Antibody Fv designs against a Caldilineaceae DUF302 domain-containing protein

The binder covered a surface made mostly of beta strands on a DUF302 domain-containing protein from Caldilineaceae. Aromatic and other nonpolar side chains shared this surface with arginines and many acidic residues. All structures and binding effects described here came from computation, and none was measured in an experiment.

The target sequence, possibly one domain of a longer protein, was: MDVASFIEETLLGLAGIPQIVDSMVNVEGPVADGFGFVDDALYLRFYFNERTGTTAFALIQSDERVWGIDCDNRRGWHLHPVDAAQRHEPSDPKTIGEIMGLIAAALEAIVSSAS

The starting antibody Fv was: VH: EVQLVQSGAEVKKPGASVKVSCKASGYTFTINNIYWVRQAPGQGLEWIGEIIIEFDVTNFNEKFKSRATLTVDTSTSTAYLELSSLRSEDTAVYYCARLLPRQYWGQGTLVTVSS VL: DIQMTQSPSSLSASVGDRVTITCKASQNIYIALAWFQQKPGKAPKGLIYSASKLLSGVPSRFSGSGSGTDFTLTISSLQPEDFATYYCQQLFNNPFTFGQGTKVEIK

In silico complex, binder last:
């Protein structure tokens, strides 16, 4: 997967998540680094490096990570669950479509517990 | 509250090195980038580089690439800029910042390079 | 490198005036533009991110607009504490370049 495909699939997936109302993408050679905004305090950060395959998605609430899923050469795929975002749980490889489903589920959990 | 607290002013001779620290608090240190900029007396701002802490990736303005080193200590949530082979034109206030998606700035560190 | 050109380089204004500062990028940066304020001897202070979104605690008299290459910072009714230098910065591509600054002075 290259940077252009990553961006296209990610932005399409984010458009399908109703809590995400805006996005921002920074592209630098082999790297995509971007954001999907829910509100002033809650946003998604995403990162992809096509040279290394490093892939990360994190939900940030009030400047703290509250959920994440990522893959790098040292750790493989792993999850930071909503109730224990400090924890690294091993995970199977995920497609961007599957990750979008996980993001939507995490956002429902976070928004429901905040209400 | 997000805070970036920098080390104190430095006076150096030409040819020396300086290492400026930036201690972060109030957010998950490893998932945001730290940016470094400088401002010469009476001048505008100049971007030096960034460190993508989660993935141990540095990106430099080509002007500084041969003389600058960006590192972190995740156990103390502290970022470092080291600049070697100092010249008189390196006299500036050096800032660390978290720029994306929101800006937070350190207080600045004056580095004076004089004979 | 993406060049950022601010206009004007300086201006004089009175308390209560509407002030408009522009920033032009040499290429499309979408909405990846931030504005900040700096007073002499002080660290910069963030005002706006993503071209138009106010940082928490920034007065509503500040607003940002634009996308692509042309961006504007507006102060709807200038206050005494707003006399400062204002910078734009593009955050789209390395190196993350700054405008040259706009100094807002008391008339």
């Amino acid at each position: 997967m290259d940077v252009a495909s990553f961006i296209e699939e990610t932005l399409l997936g984010l458009a399908g998540i109703p809590q995400i109302v805006d996005s921002m993408v920074n592209v630098e050679g082999p790297v995509a680094d971007g954001f999907g905004f829910v509100d002033d305090a809650l946003y998604l950060r995403f990162y992809f490096n096509e040279r290394t395959g490093t892939t990360a998605f994190a939900l940030i609430q009030s400047d703290e990570r509250v959920w994440g899923i990522d893959c790098d050469n040292r750790r493989g795929w792993h999850l930071h669950p909503v109730d224990a975002a400090q924890r690294h749980e091993p995970s199977d490889p995920k497609t961007i479509g599957e990750i979008m489903g996980l993001i939507a589920a995490a956002l429902e959990a976070i928004v429901s517990s905040a209400s | 509250e997000v805070q970036l607290v920098q080390s104190g002013a430095e006076v150096k001779k030409p040819g020396a090195s300086v290492k400026v620290s930036c201690k972060a608090s109030g957010y998950t240190f490893t998932i945001n980038n730290i940016y470094w900029v400088r401002q010469a007396p009476g001048q505008g701002l100049e971007w030096i580089g960034e460190i993508i802490i989660e993935f141990d990736v540095t990106n430099f303005n080509e002007k500084f690439k041969s003389r600058a080193t960006l590192t972190v200590d995740t156990s103390t949530s502290t970022a470092y800029l080291e600049l070697s082979s100092l010249r008189s034109e390196d006299t500036a206030v050096y800032y660390c910042a978290r720029l994306l998606p929101r800006q937070y700035w350190g207080q600045g560190t004056l580095v004076t390079v004089s004979s | 490198d993406i060049q950022m050109t601010q206009s004007p380089s300086s201006l004089s204004a009175s308390v209560g005036d509407r002030v408009t500062i522009t920033c032009k990028a040499s290429q499309n940066i979408y909405i990846a533009l931030a504005w900040f304020q700096q007073k002499p001897g002080k660290a910069p202070k963030g005002l706006i991110y993503s071209a138009s979104k106010l940082l928490s605690g920034v007065p509503s008299r500040f607003s940002g607009s634009g996308s692509g290459t042309d961006f504007t910072l507006t102060i709807s009714s200038l206050q005494p504490e707003d006399f400062a230098t204002y910078y734009c910065q593009q955050l789209f591509n390395n190196p993350f370049t700054f405008g040259q600054g706009t100094k807002v002075e008391i008339k």

Residues are numbered sequentially along each chain, without an antibody numbering scheme. Binder residues carry the prefix VH or VL, and those with no prefix belong to the target. Each mutant was built on the template, meaning the best design up to that point, and compared with it.

In the starting model, VH L100 and VH P101 of CDR-H3 covered a hydrophobic patch formed by M24, F35, F37 and Y43. CDR-H1 hydrogen-bonded to D33, R45, D63 and R65, while CDR-H2 lay over Y47, T54 and A56. The VL domain reached D22, N26, E28 and F37.

Taken on its own, VL N94->F appeared to disfavor binding in the model. The original CDR-L3 asparagine had rested against E28 and hydrogen-bonded to it. The mutant could not be placed reliably on the target, so its contacts were unknown. Phenylalanine has no side-chain hydrogen-bond donor, and a bulky nonpolar ring was probably a poor neighbor for the carboxylate.

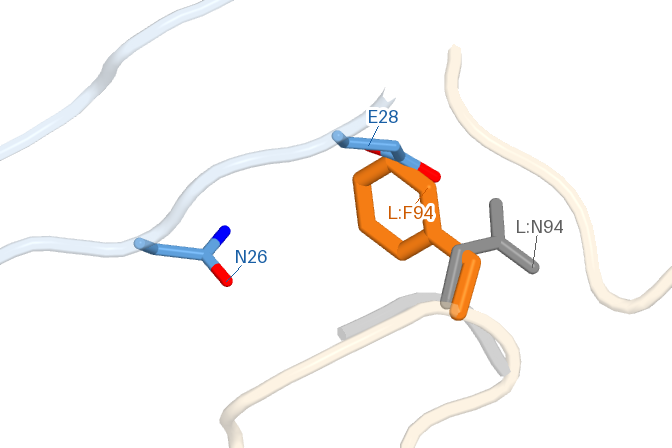
VL N94->F laid onto the template's pose, with the old side chain in gray, the new one in orange, and target N26 and E28 in blue. Throughout, dashed lines are the polar contacts of just the one model drawn; the text goes by what most predictions agree on, which may be fewer bonds.

Our calculations indicated that VH P101->D disfavored complex formation with the target. Proline at this CDR-H3 position had nestled against F35, F37 and Y43, whereas aspartate gave no dependable binding geometry. Burying a charge among aromatic rings, with acidic D40 and D63 nearby, was likely costly. The loop may also have missed the rigidity of proline.

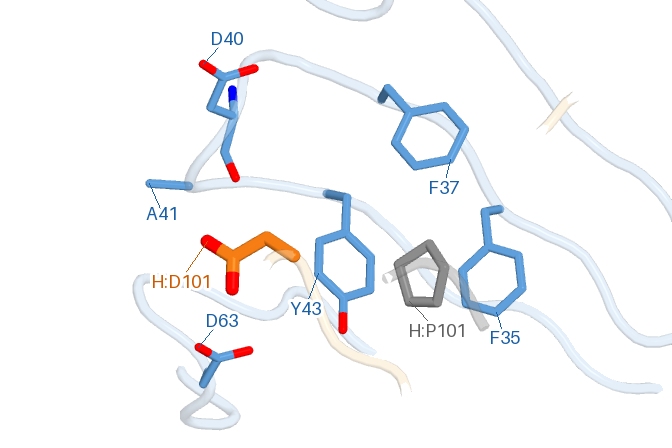
VH P101->D laid onto the template's pose, among target F35, F37, D40, Y43 and D63.

For the binder in complex with the target, VL I31->L was predicted to be an affinity-enhancing change. The isoleucine in CDR-L1 had only grazed S23, and the leucine made no lasting contact at all. Elsewhere, the backbone of VL L91 gained a hydrogen bond to N26. Moving the side-chain branch away from the backbone may have let the VL loops settle differently, but contacts at the mutated site did not explain the gain. This mutant became the template.

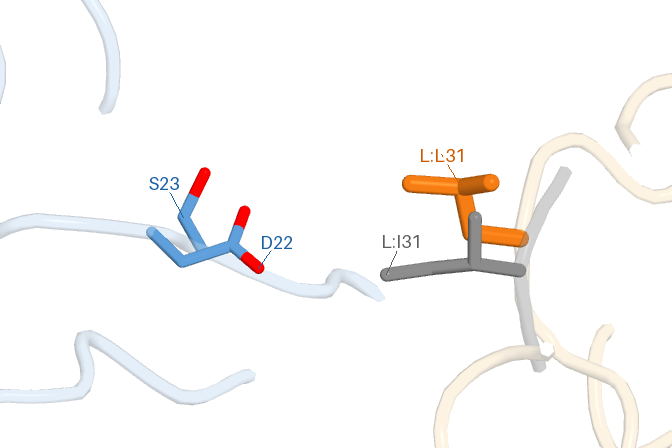
VL I31->L beside target D22 and S23.

Taken together, VH I31->P + VH N59->T appeared to strongly disfavor binding in the model. VH I31 in CDR-H1 had leaned on I60 and R65 and bonded to R45 through its backbone, while VH N59 in CDR-H2 had hydrogen-bonded to E28. The mutant's position on the target was uncertain. Proline could have distorted CDR-H1, and threonine may have been too short to reach E28, but the two effects could not be separated.

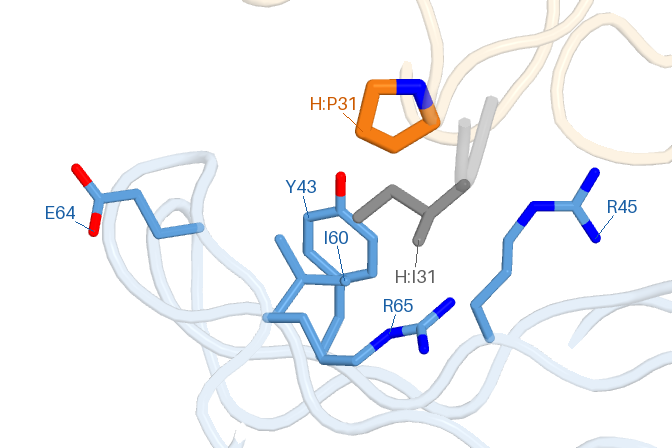
VH I31->P with target Y43, R45, I60, E64 and R65.

Our calculations indicated that VL S50->L was roughly neutral toward complex formation. The CDR-L2 serine had scarcely reached M24, whereas leucine lay against D22, M24 and F37. Other contacts shifted too: VH L100 moved from N26 to M24, VL N94 gained a hydrogen bond to E28, and VH E54 lost a salt bridge to R65. The added packing may have been offset by the losses, and the template kept its serine.

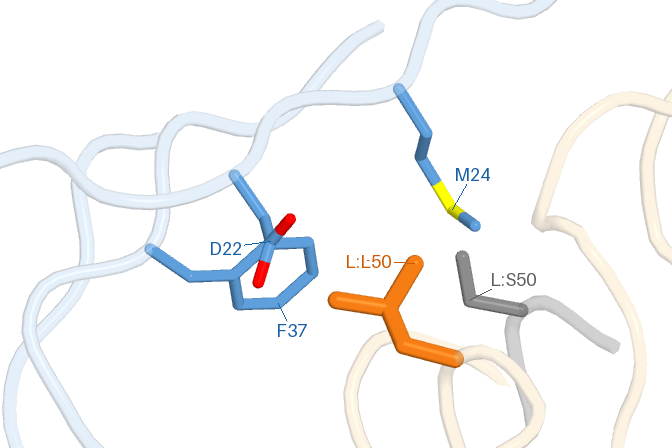
VL S50->L next to target D22, M24 and F37.

The VH N33->W + VL K53->Y mutant was predicted to have greatly reduced affinity for the target. VH N33 in CDR-H1 had hydrogen-bonded to both D33 and R45, a role suited to an amide that can donate and accept. VL K53 in CDR-L2 had formed a salt bridge with D22 and lain along F37. No trustworthy complex emerged with the aromatic replacements. Crowding and lost polar pairing were plausible causes, although neither mutation was tested alone.

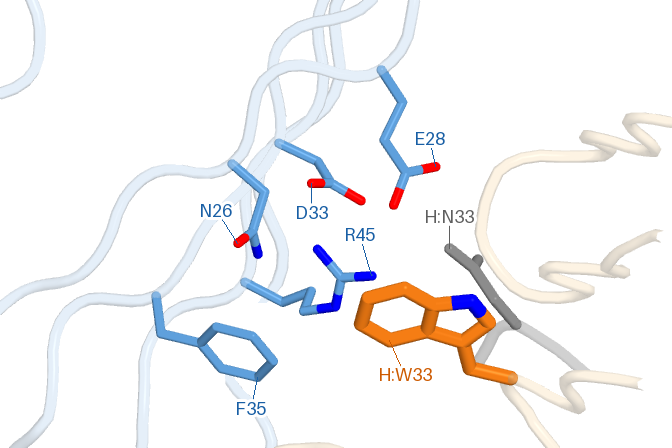
VH N33->W with target N26, E28, D33, F35 and R45.

On its own, VH E50->I appeared to weigh heavily against modelled binding. This CDR-H2 glutamate had sat close to the like charge of E28, so removing it might have been expected to help. Instead, the mutant had no well-defined placement, a result the contacts did not explain. The glutamate may have supported the surrounding loops or a polar network that isoleucine could not maintain.

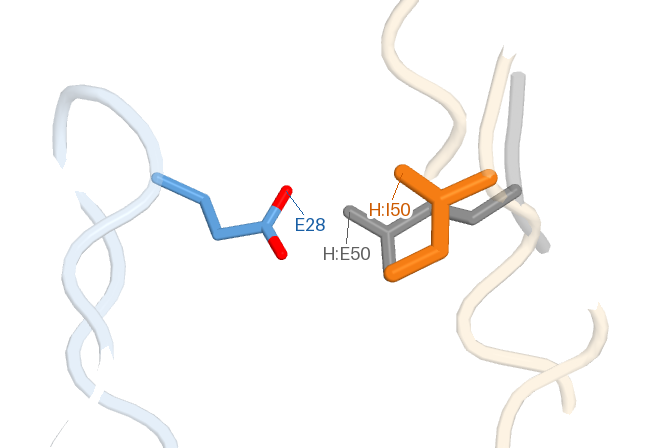
VH E50->I near target E28.

Our calculations indicated that VH E54->Q + VH L100->K strongly disfavored complex formation. VH E54 in CDR-H2 had made a salt bridge with R65 despite lying near D70, and VH L100 in CDR-H3 had pressed against N26 and F35. The new contacts could not be assigned with confidence. Glutamine removed the charge that paired with R65, while lysine brought a charge to a site of nonpolar packing. Either or both could have been responsible.

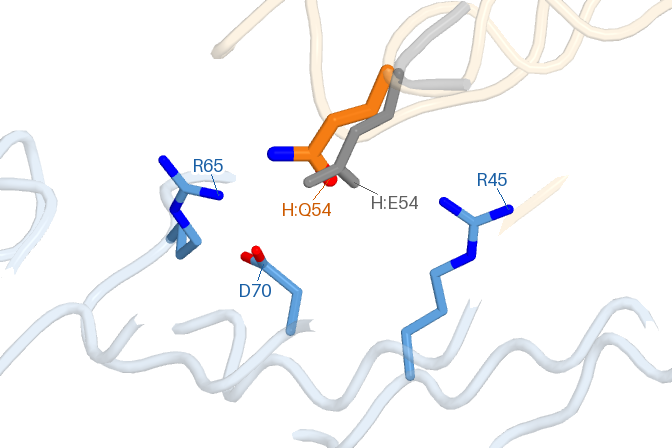
VH E54->Q laid onto the template's pose, near target R45, R65 and D70.

For the bound Fv, VH F55->Y + VH D56->G was computed to be an affinity-enhancing change. In CDR-H2, tyrosine kept the phenylalanine's packing with Y47 and T54, though not with A56. Neither aspartate nor glycine at VH 56 made a persistent target contact. VH N33 and VH Y35 gained hydrogen bonds to E28, VH T28 switched its bond from E64 to the D63 backbone, and VH I31 left I60. Glycine may have relaxed the loop or helped by removing negative charge near an acidic target, but its share could not be told from the tyrosine's. Both mutations entered the template.

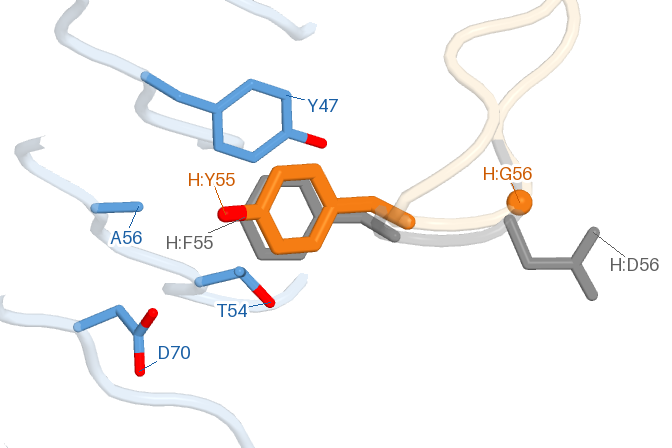
VH F55->Y + VH D56->G with target Y47, T54, A56 and D70.

Taken as a pair, VH L99->N + VL L31->N appeared to be about binding-neutral in the model. VH L99 in CDR-H3 had no regular partner on the target, and its replacement only brushed F35. At VL 31, faint contact with S23 and M24 gave way to hydrogen bonds with D22 and the S23 backbone. Meanwhile, VH N32 gained a bond to Y43, and VH N33 and VH Y35 lost theirs to E28. Gains and losses may have cancelled, and neither mutation was carried forward.

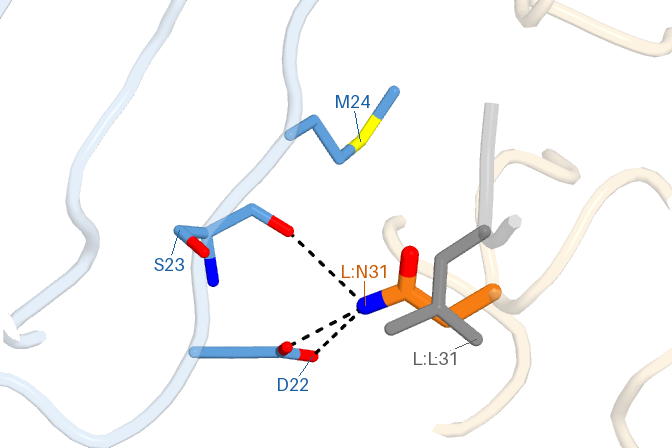
VL L31->N beside target D22, S23 and M24.

Our calculations indicated that VH N32->H favored complex formation with the target. The CDR-H1 asparagine had made only glancing contact with Y43 and R45. Histidine settled against D63 and hydrogen-bonded to its backbone. Nearby, VH Y27 moved off D63, and VH T28 exchanged its bond to the D63 backbone for one to E64. The larger polar ring seemed to offer both the reach and the bonding needed to hold this target loop. The mutation joined the template.

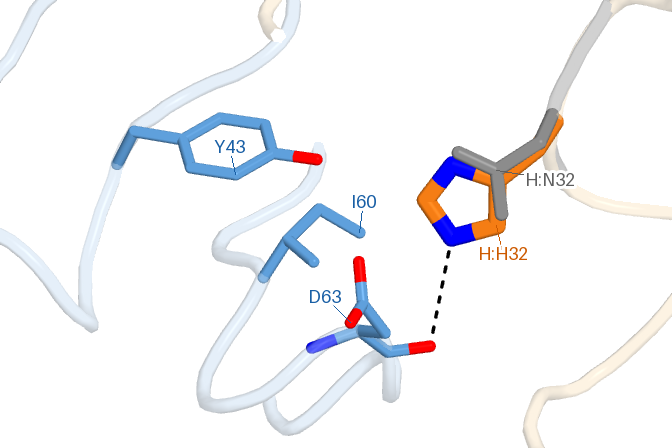
VH N32->H with target Y43, I60 and D63.

In the complex, VH E50->Y + VL Y49->E was predicted to be a sharply affinity-reducing change. VH E50 had been touching E28, and the framework residue VL Y49 had rested on F37. The mutant found no convincing fit. Glutamate at VL 49 would have replaced aromatic packing with a charge, while tyrosine at VH 50 may have been too bulky. The cause was not isolated, although the result agreed with the earlier cost of replacing VH E50.

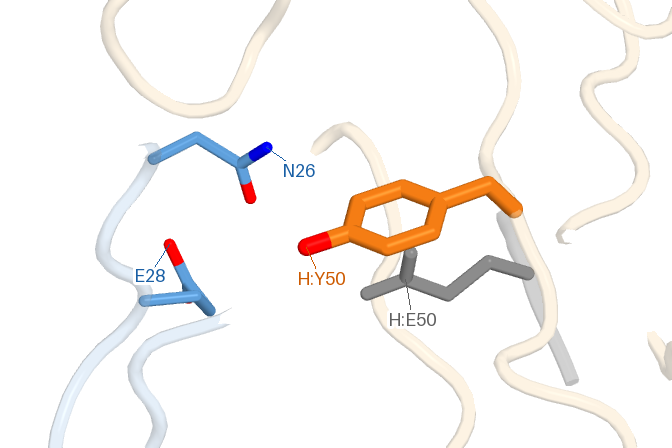
VH E50->Y near target N26 and E28.

By itself, VL F96->W appeared to be very unfavorable for predicted binding. The CDR-L3 phenylalanine had lain against E28, whereas tryptophan met N26. E28 also lost its hydrogen bond from VH Y35 and its packing with VH E50, and VH H32 traded its bond to the D63 backbone for one to Y43. The larger ring probably disturbed the junction where VH and VL met around E28, so keeping the position aromatic was not enough.

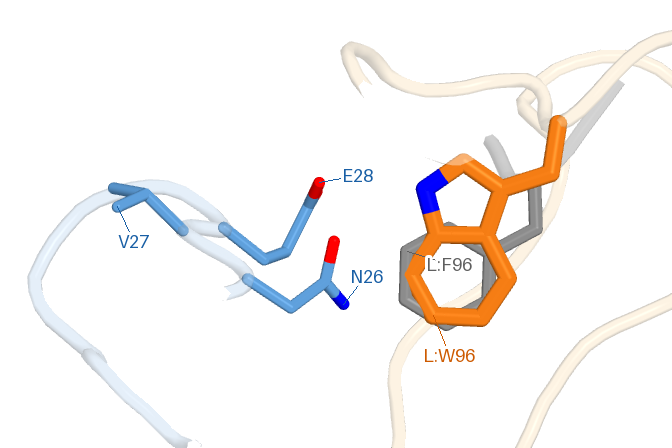
VL F96->W with target N26, V27 and E28.

Our calculations indicated that VL A32->P made complex formation less favorable. Alanine and proline both touched M24 from this CDR-L1 position, so the local contact did not account for the difference. Farther away, VH Y55 regained A56, but VH H32 no longer packed against D63, and VH Y35 and VH E50 lost interactions with E28. Proline's backbone constraint may have shifted how the whole Fv sat.

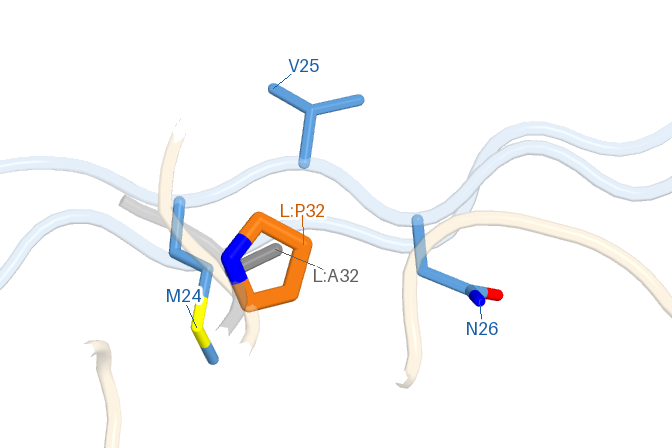
VL A32->P beside target M24, V25 and N26.

For the binder on its target, VH I31->D was an affinity-reducing change according to the model. In this template, isoleucine had packed along E64 and R65 while its backbone bonded to R45. Aspartate merely skimmed R45 and R65, forming a salt bridge with neither, and the adjacent VH H32 lost its hold on D63. Together with the earlier proline-containing mutant, this suggested that the site preferred nonpolar bulk on an ordinary backbone, despite the nearby arginines.

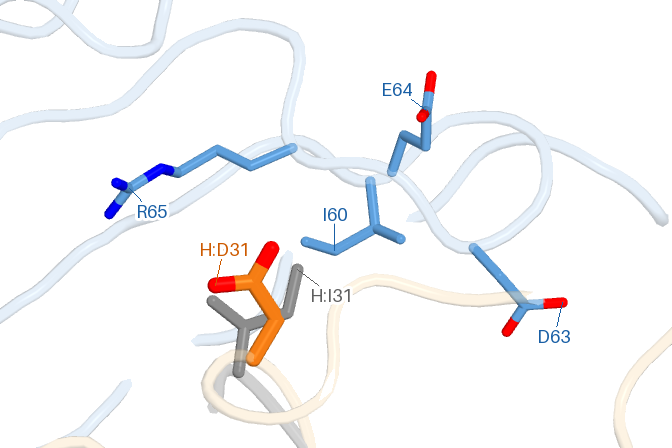
VH I31->D with target I60, D63, E64 and R65.

Taken on its own, VH L99->N appeared to disfavor computed binding. As before, leucine had no stable target contact and asparagine only just reached F35. VH H32 turned from D63 to Y43, and VH T28 lost its bond to E64, so the leucine may have helped position CDR-H1 from within the binder. The earlier neutral pair had included this mutation, but it also carried VL L31->N and predated VH H32. Either difference could have hidden the cost.

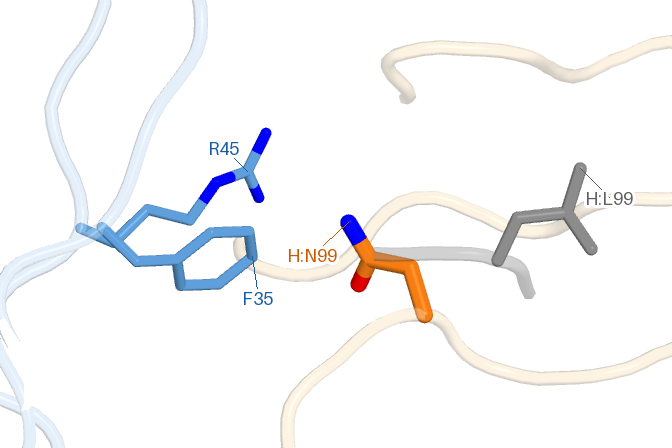
VH L99->N near target F35 and R45.

Our calculations indicated that VH L100->G severely disfavored complex formation. Leucine had filled the space against N26 and F35, and with glycine no reliable bound arrangement was found. Removing the side chain probably left a gap and loosened CDR-H3. This fitted the earlier lysine-containing mutant, which had also taken a hydrophobic residue away from F35.

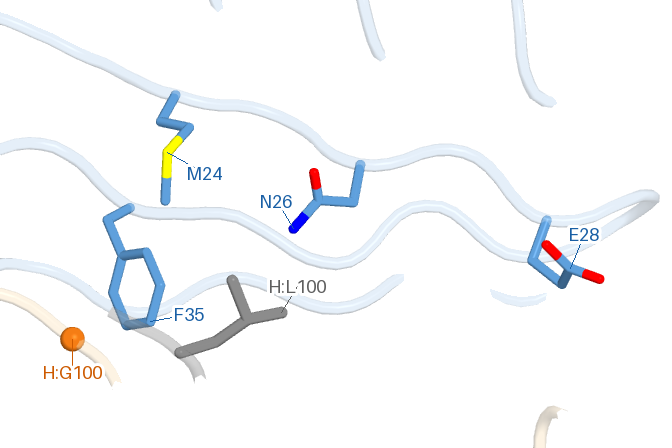
VH L100->G with target M24, N26, E28 and F35.

The best design overall carried VL I31->L + VH F55->Y + VH D56->G + VH N32->H. It was predicted to bind far better than the starting Fv, and its interface was modelled with confidence.

Its sequence was: VH: EVQLVQSGAEVKKPGASVKVSCKASGYTFTIHNIYWVRQAPGQGLEWIGEIIIEYGVTNFNEKFKSRATLTVDTSTSTAYLELSSLRSEDTAVYYCARLLPRQYWGQGTLVTVSS VL: DIQMTQSPSSLSASVGDRVTITCKASQNIYLALAWFQQKPGKAPKGLIYSASKLLSGVPSRFSGSGSGTDFTLTISSLQPEDFATYYCQQLFNNPFTFGQGTKVEIK

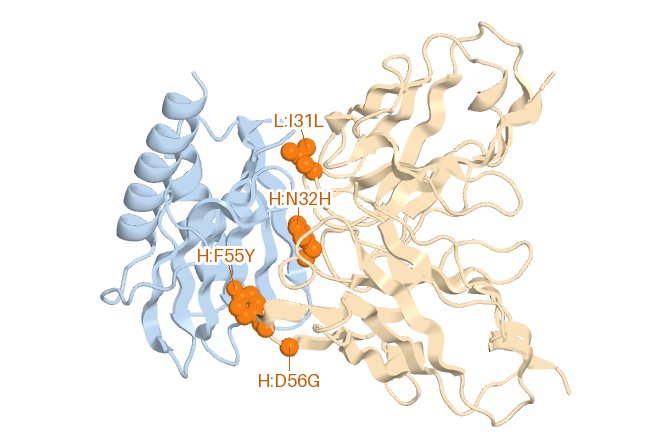
The whole final complex, with the target in pale blue, the binder in pale orange, and side chains that differ from the start as orange spheres.

Overall, the predictions favored a hydrophobic center, with VH L100, VH P101 and VL Y49 covering F35, F37 and Y43, and a second patch where VH I52 and VH Y55 met Y47. Around these they favored well-matched polar groups: histidine at VH 32 for the D63 backbone, a small amide at VH 33 for D33 and R45, and salt bridges from VH E54 to R65, VL K53 to D22, and VH R98 and VH R102 to D63. Several of these preferences rested only on modelled contacts or paired mutations. Near E28, the preferred arrangement kept VH Y35, VH E50, VL N94 and VL F96. Isoleucine suited VH 31, and leucine suited VL 31 and VH 99 even with little direct contact.

The predictions argued against putting charge or glycine in the hydrophobic center, adding larger aromatic rings around E28, or introducing proline at the tested CDR-H1 and CDR-L1 sites. They also gave no reward for replacing VH E50 to remove its apparent charge clash, or for adding contacts near D22 when others were lost across the interface.